Engineer: The target is thymidylate synthase from Caudoviricetes, and the binder is a 65-residue minibinder.
Target sequence: MIDVSYMTHMGSDDLVVDAARVSFDKQAENYSDNRNTSLINFLARENHMHPFSHPQATFRCSAPIFVARQLAKHQIGGTWNEVSRRYVKSQPSYWKPDFFRASAANVKQGSSEEAHRRSEEFVDEYHDICIDAIACYNKMVALGICAEQARAILPQGAITEWVWTGSLLFWSRVYNLRISPDTQKETRDWAELLGEQMQSLFPVSWGALTDE
Starting binder, the first reference: QHLTKDERLNLFLEAQETLKREISPEAYIVDYGYSFLDSGDAVLYIKVDDGSRYYVHDGRLHPTN

Structure prediction before any mutation:
Amino acid sequence: MIDVSYMTHMGSDDLVVDAARVSFDKQAENYSDNRNTSLINFLARENHMHPFSHPQATFRCSAPIFVARQLAKHQIGGTWNEVSRRYVKSQPSYWKPDFFRASAANVKQGSSEEAHRRSEEFVDEYHDICIDAIACYNKMVALGICAEQARAILPQGAITEWVWTGSLLFWSRVYNLRISPDTQKETRDWAELLGEQMQSLFPVSWGALTDE
Amino acid sequence: QHLTKDERLNLFLEAQETLKREISPEAYIVDYGYSFLDSGDAVLYIKVDDGSRYYVHDGRLHPTN
């Protein structure tokens, strides 16, 4: 299952304000919420991004391997620790689509919103393949084959998990890239869940950084 | 015409302080723009939440039409 689970964070919208006002030796509590909002919107509009690097958030994420590989390309400003199948013996799970989408010409993602005409057949085949691959993996590990080799049988649809920490600015850049209609739907689904978490934690700054 | 990002931020922050001092602690900027006086001094034009408009120069608000 694709998921973004809150672990911890540091800072708030006030920290962004405090960082921006350092030259005046002022703090967010010295001003009204509307004046702090006005400043945050100014910072985002004028591309003053350093104040947004001060707050940070950490999430436990889960997604199929093919989504995690796309997200792992975001390296600058974040710290990623993935569950390693070298050591973890727990039974893996797999991602379960409602349907497979038809290909689409002249789009960067290569898919349309529509189900392929044979989608139901391939959903069933996908489930069968994933079940058999996981059963083989579990048998290999139970018989003493090393997990670092046995993991090669796992499909790209197998669920992986990781802990991911980044600044507010880092998260806004990941979100803005991955929420785009040009992004693969499954990765965009992950981005939607991230955006909900970040909106809750930094409502003013998130709105300013992601409202296009 | 040649304001750096830091100069723009300082003008905006100065305007917030001037607005707090001359109008109220609760007043806030809803829109803004930069311009130059005949002297060459850079100024920030602001629209306040109550609809009033000023430019900020020498630590003072100057009403505009």
Every structure and every outcome discussed here is a computational estimate drawn from predicted interfaces; none has been measured.

Engineer: The first mutant is Y28→L, in a loop of the binder. I'm worried this substitution might wreck binding. Should I be?

Analyst: Yes, binding is predicted to worsen, so Y28 stays. In the reference, Y28 lies against N34 and R35 of the target. With L28, the model no longer places the residue reliably. Leucine has neither the aromatic ring nor the hydroxyl of tyrosine, which probably leaves it less to offer these two polar target residues.

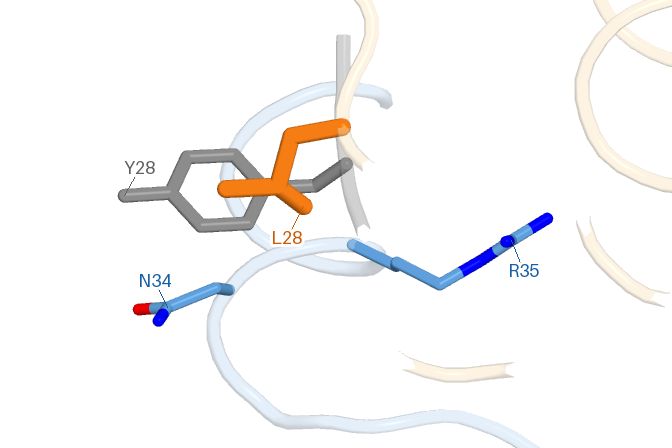
Y28→L in close-up, with the old side chain gray, the new one orange, and target residues N34 and R35 blue. Dashes in these pictures mark polar contacts in a single prediction; some don't hold up in repeat predictions, and the text doesn't count them.

Engineer: Next is L13→G, in the binder's first helix. Which better describes this mutant: a stronger binder than the reference, or a weaker one?

Analyst: A weaker one, by prediction, and L13 is kept. L13 nestles among R21, F24 and L39 of the target. Glycine has no side chain to fill that space, and the model can't settle on a position for it. The likely reason is the lost hydrophobic contact, perhaps along with a looser helix, since glycine is a poor helix former.

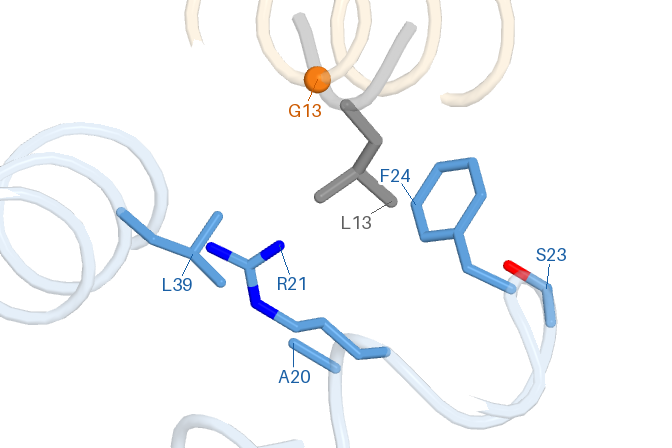
L13→G in close-up, with target residues including R21, F24 and L39.

Engineer: Then Y32→L, on the binder's first strand. Does it weaken or strengthen the grip on the target?

Analyst: It weakens it, according to the prediction, and the reference is unchanged. Y32 does two jobs: it rests against F42, R45 and E46 of the target, and it hydrogen-bonds to R45 and E46. L32 keeps only the contact with F42. Leucine can be greasy but can't hydrogen-bond through its side chain, which plausibly accounts for the loss.

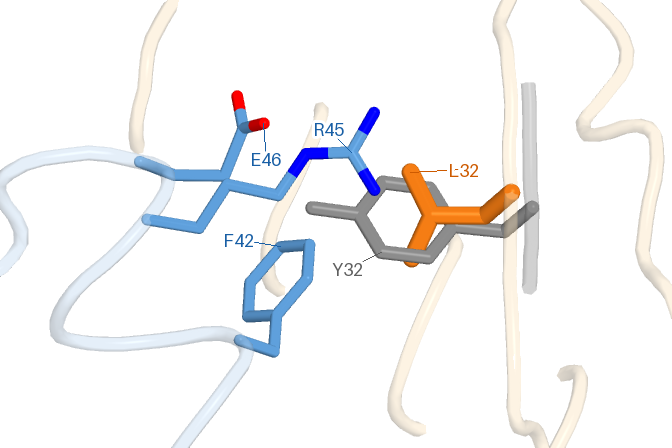
Y32→L in close-up, with target residues F42, R45 and E46.

Engineer: Now R8→F, back in the first helix. R8 forms a salt bridge with the target's E46. Does the mutant bind more tightly than the reference does?

Analyst: Yes, more tightly, as modelled, so F8 is carried forward into the new reference. The salt bridge goes, and F8 instead lies against F42 and E46 of the target. Nearby, the binder's N10 gains contact with the target's F24, while E17 loses its contact with Y31. A likely reason is that an aromatic ring suits F42 better than a charged arginine does, by enough to outweigh the lost charge pair.

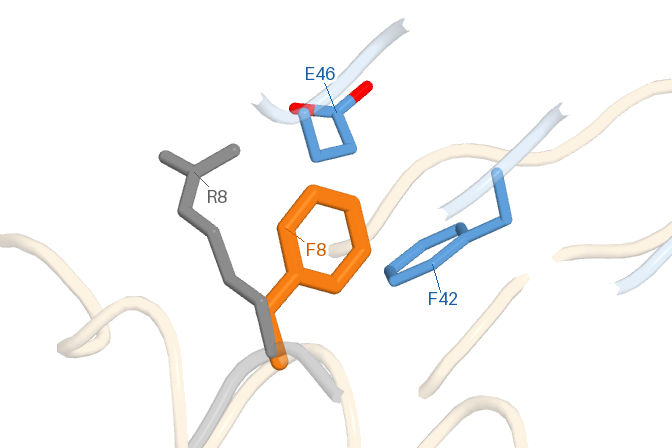
R8→F in close-up, with target residues F42 and E46.

Engineer: With F8 in place, the next mutant is N10→A, one helical turn or less further along. I'm worried it might wreck binding. Should I be?

Analyst: No, it is predicted to leave binding about the same, and the reference keeps N10. The asparagine touches the target's F24; the alanine has no lasting contact with the target. The binder's E17 regains its contact with Y31, which may offset the loss. In this reference, N10 seems to contribute little.

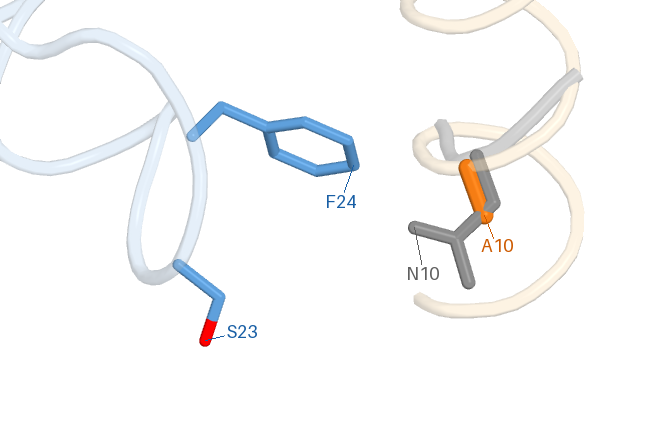
N10→A in close-up, with target residues S23 and F24.

Engineer: E17→G is also in the first helix. E17 sits close to E29 of the target, a residue of the same charge. Is this mutant a stronger binder than the reference, or a weaker one?

Analyst: A much weaker one, by prediction, so E17 stays. The contacts don't explain it: removing a like-charged neighbor might look helpful, yet the model loses confidence in where G17 sits. One possible reason is the helix itself, because glycine is flexible and tends to destabilize helices.

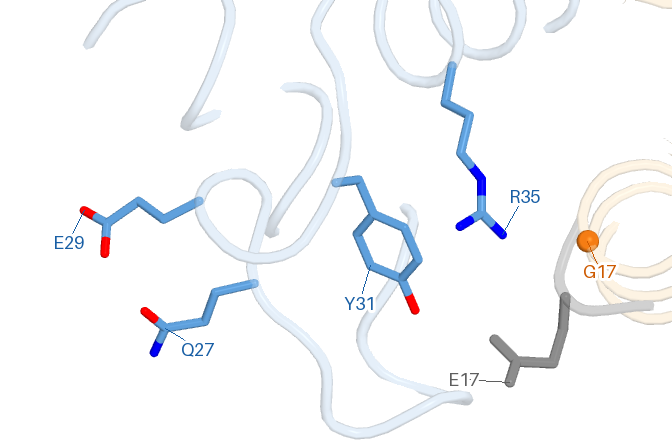
E17→G in close-up, with target residues including E29 and Y31.

Engineer: L13 comes up again, this time as L13→W. Would that weaken or strengthen the binder's grip?

Analyst: It is predicted to weaken it greatly, and L13 remains. The leucine fits among the target's R21, F24 and L39, whereas the tryptophan finds no dependable placement. Tryptophan is far bulkier, so the space is probably too small for it. Together with the glycine result, this suggests that size matters here in both directions.

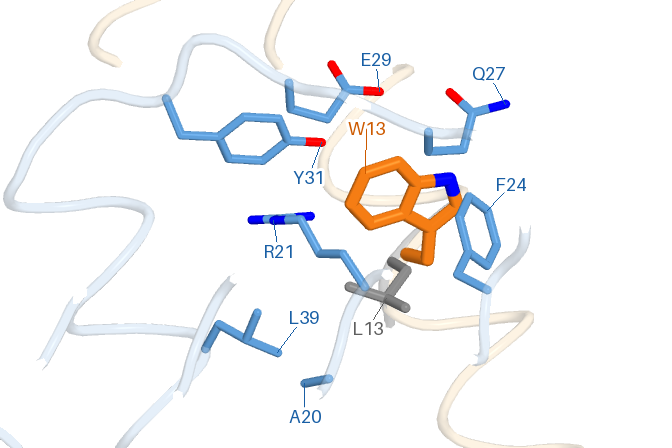
L13→W in close-up, with the mutant laid onto the earlier design's pose, and target residues including R21, F24 and L39.

Engineer: F12→Y adds just one hydroxyl to a helix residue. Does the mutant bind more tightly than the reference?

Analyst: No, it is expected to bind far less tightly, so F12 stays. F12 lies against S38, L39 and F42 of the target, and the model has no trustworthy position for Y12. The added hydroxyl is polar, and may be poorly accommodated beside L39 and F42.

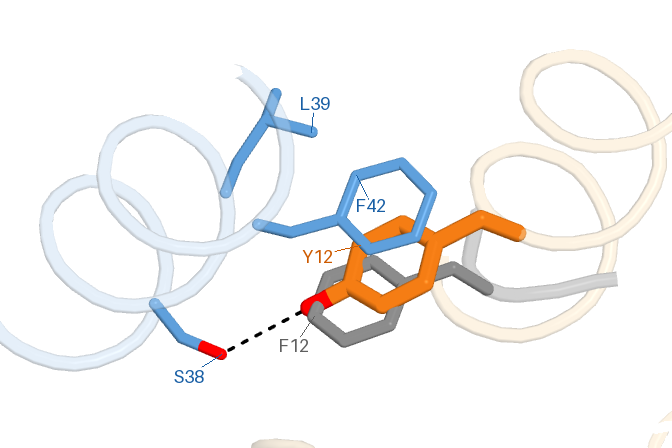
F12→Y in close-up, with target residues S38, L39 and F42.

Engineer: Q16→E swaps a neutral helix side chain for a negative one of similar size. Q16 hydrogen-bonds to the target's R21 and to the backbone of its R35. Might the change wreck binding?

Analyst: No, it is predicted to enhance it, and E16 joins F8 in the reference. E16 forms a salt bridge with R21, and its own backbone still hydrogen-bonds to R35. The side chain's bond to R35's backbone is gone. Elsewhere, E17 picks up F24 of the target, while N10 loses F24 and F12 loses S38. The gain probably comes from pairing a negative charge with a positive arginine.

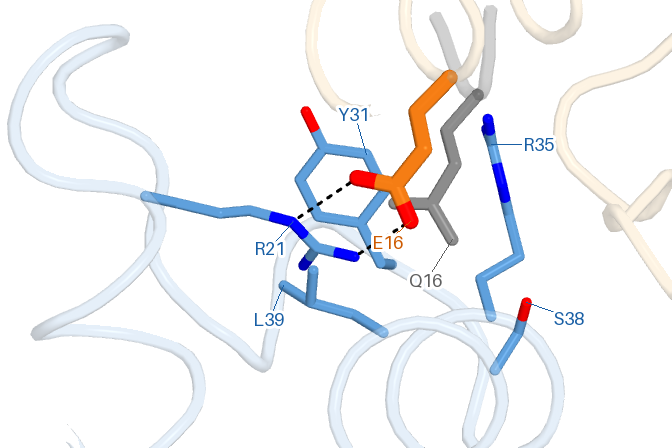
Q16→E in close-up, with target residues including R21 and R35.

Engineer: Further down the helix is K20→E, a full reversal of charge. K20 has only slight contact with N30 and R35 of the target. Stronger binder, or weaker?

Analyst: Stronger, by prediction, and E20 is carried forward too. E20 forms a salt bridge with R35, where the lysine had put a positive charge near another positive one. E16 now also rests against R35, and N10 regains F24 and adds a hydrogen bond to the target's S23. Opposite charges replacing like ones is the simplest explanation.

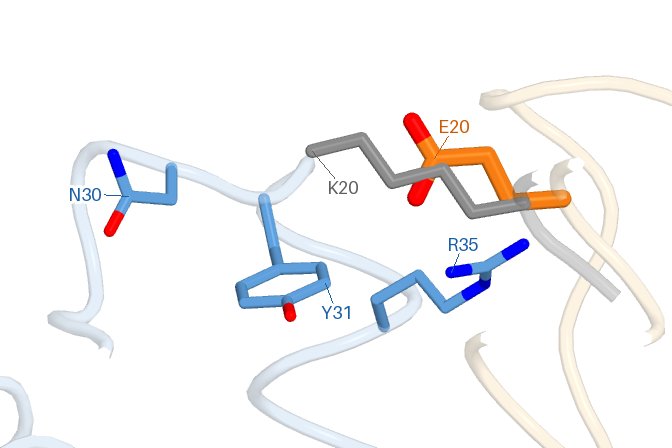
K20→E in close-up, with target residues N30, Y31 and R35.

Engineer: The reference now holds F8, E16 and E20. What does F12→H do to its grip on the target?

Analyst: It weakens it severely, in the model, so F12 stays. The contacts account for little of this: H12 still touches L39 and F42 of the target, as F12 does, and the one listed loss is N10's hydrogen bond to S23. Histidine is more polar than phenylalanine, which may suit this greasy spot poorly, in keeping with the tyrosine result.

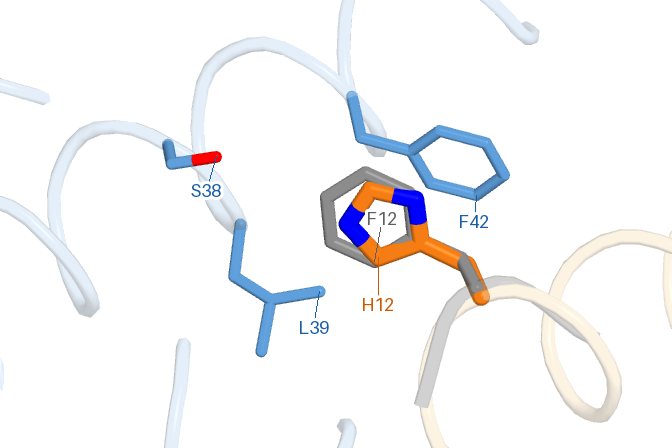
F12→H in close-up, with target residues S38, L39 and F42.

Engineer: L13→F is a third change at position 13, between leucine and tryptophan in size. Does it bind more tightly than the reference?

Analyst: No, about as tightly, by prediction, and the reference keeps L13. F13 reaches more of the target, touching A20 and R21 as well as F24 and L39. But N10 loses both its hydrogen bond to S23 and its contact with F24, so the gains and losses may cancel.

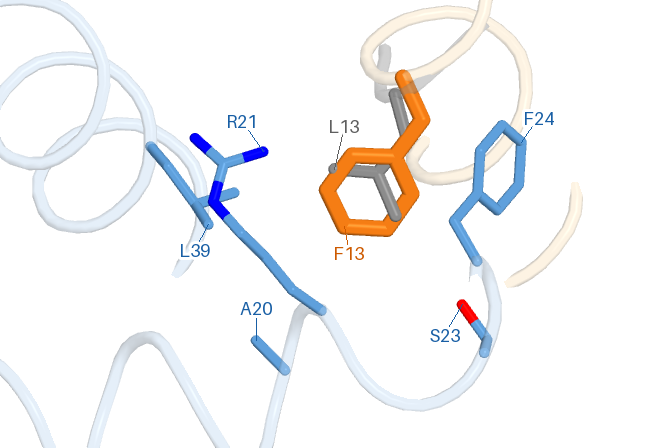
L13→F in close-up, with target residues including A20, R21, F24 and L39.

Engineer: Y28→P returns to the loop, where Y28 now touches N34, R35 and S38 of the target. Should I worry about this one?

Analyst: Yes, binding is predicted to worsen greatly, and Y28 stays. P28 keeps only N34. F12 gains S38, but E17 loses a hydrogen bond to the target's Y31. Proline is smaller, lacks the aromatic ring and makes the backbone rigid, any of which could contribute.

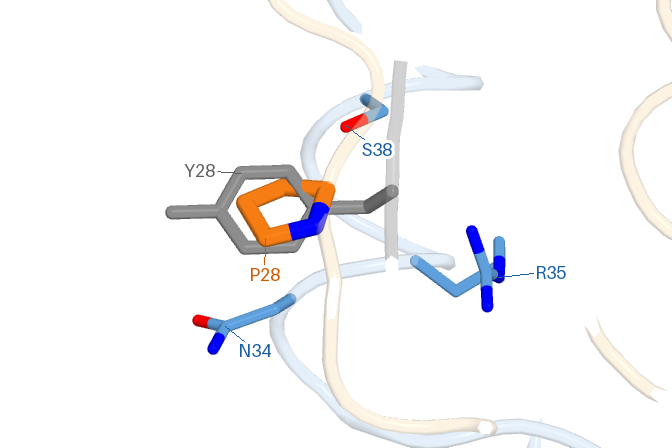
Y28→P in close-up, with target residues N34, R35 and S38.

Engineer: R53→K is on the binder's third strand. Is the mutant a stronger binder, or a weaker one?

Analyst: Neither; it is predicted to bind about equally well, and R53 is retained. Neither side chain has a lasting contact with the target, and both are positively charged, so little should change.

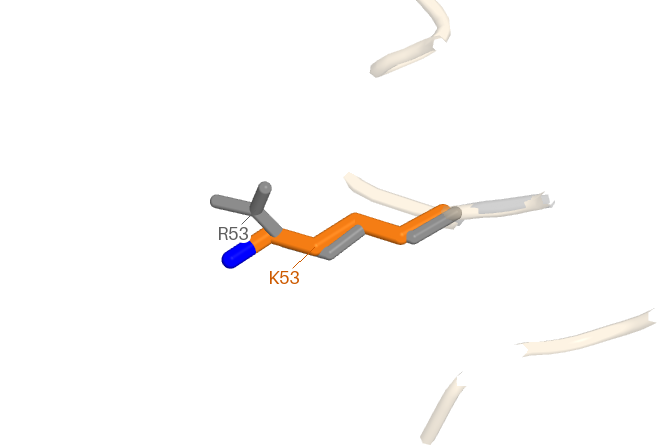
R53→K in close-up, with no target residue near enough to be drawn.

Engineer: And D31→Y, on the first strand, where D31 forms a salt bridge with the target's R45. Does it weaken or strengthen the grip?

Analyst: It weakens it, by prediction, so D31 stays. Y31 makes no steady contact with the target. The backbone of K5 gains a hydrogen bond to H48, but that evidently doesn't compensate in the model. Losing the negative charge opposite R45 is the likely cause.

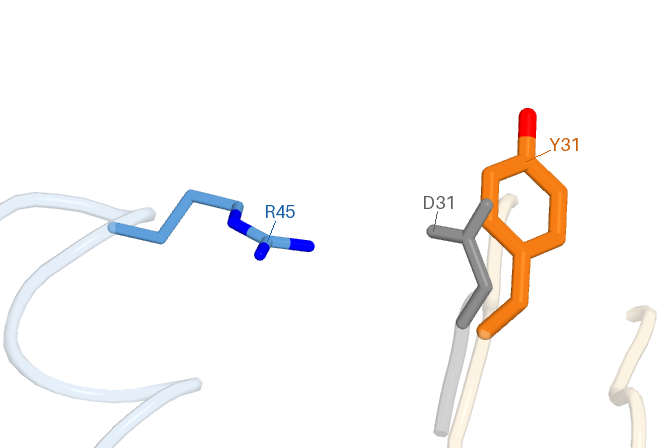
D31→Y in close-up, with target residue R45.

Engineer: Which design is the overall best, then?

Analyst: The one carrying R8→F/Q16→E/K20→E, predicted to be far better than the start.
Best design: QHLTKDEFLNLFLEAEETLEREISPEAYIVDYGYSFLDSGDAVLYIKVDDGSRYYVHDGRLHPTN

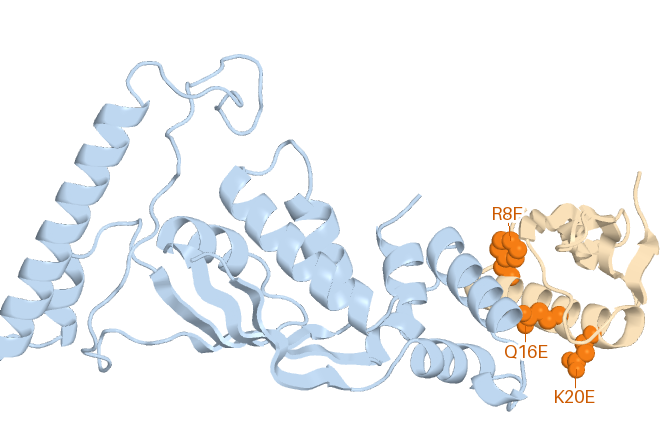
The whole complex, with the target pale blue, the binder pale orange, and the side chains that differ from the start shown as orange spheres.

Engineer: What does this target want from a binder?

Analyst: The predictions favor a first helix that is greasy on one stretch and negative on another. Near the target's L39 and F42, position 12 wants phenylalanine; both more polar aromatics tried there, tyrosine and histidine, fare far worse. Position 8 favors phenylalanine over arginine, against F42. Position 13 wants a mid-sized hydrophobic side chain: leucine and phenylalanine come out about equal, while glycine is too small and tryptophan probably too large.

Positions 16 and 20 favor glutamate, facing the target's R21 and R35, and a positive charge at 20 is best avoided. Position 17 shouldn't be glycine, though no other replacement was tried, so the need for glutamate itself is unproven.

Beyond the helix, keep tyrosine at 28, beside N34 and R35, since leucine and proline both do worse. Keep tyrosine at 32, which combines ring contact with hydrogen bonds to R45 and E46, and aspartate at 31, which pairs with R45. Position 53 tolerates either positive residue. Position 10 tolerated alanine, but that was tested before N10 gained its bond to S23, so its freedom in the final design is less certain.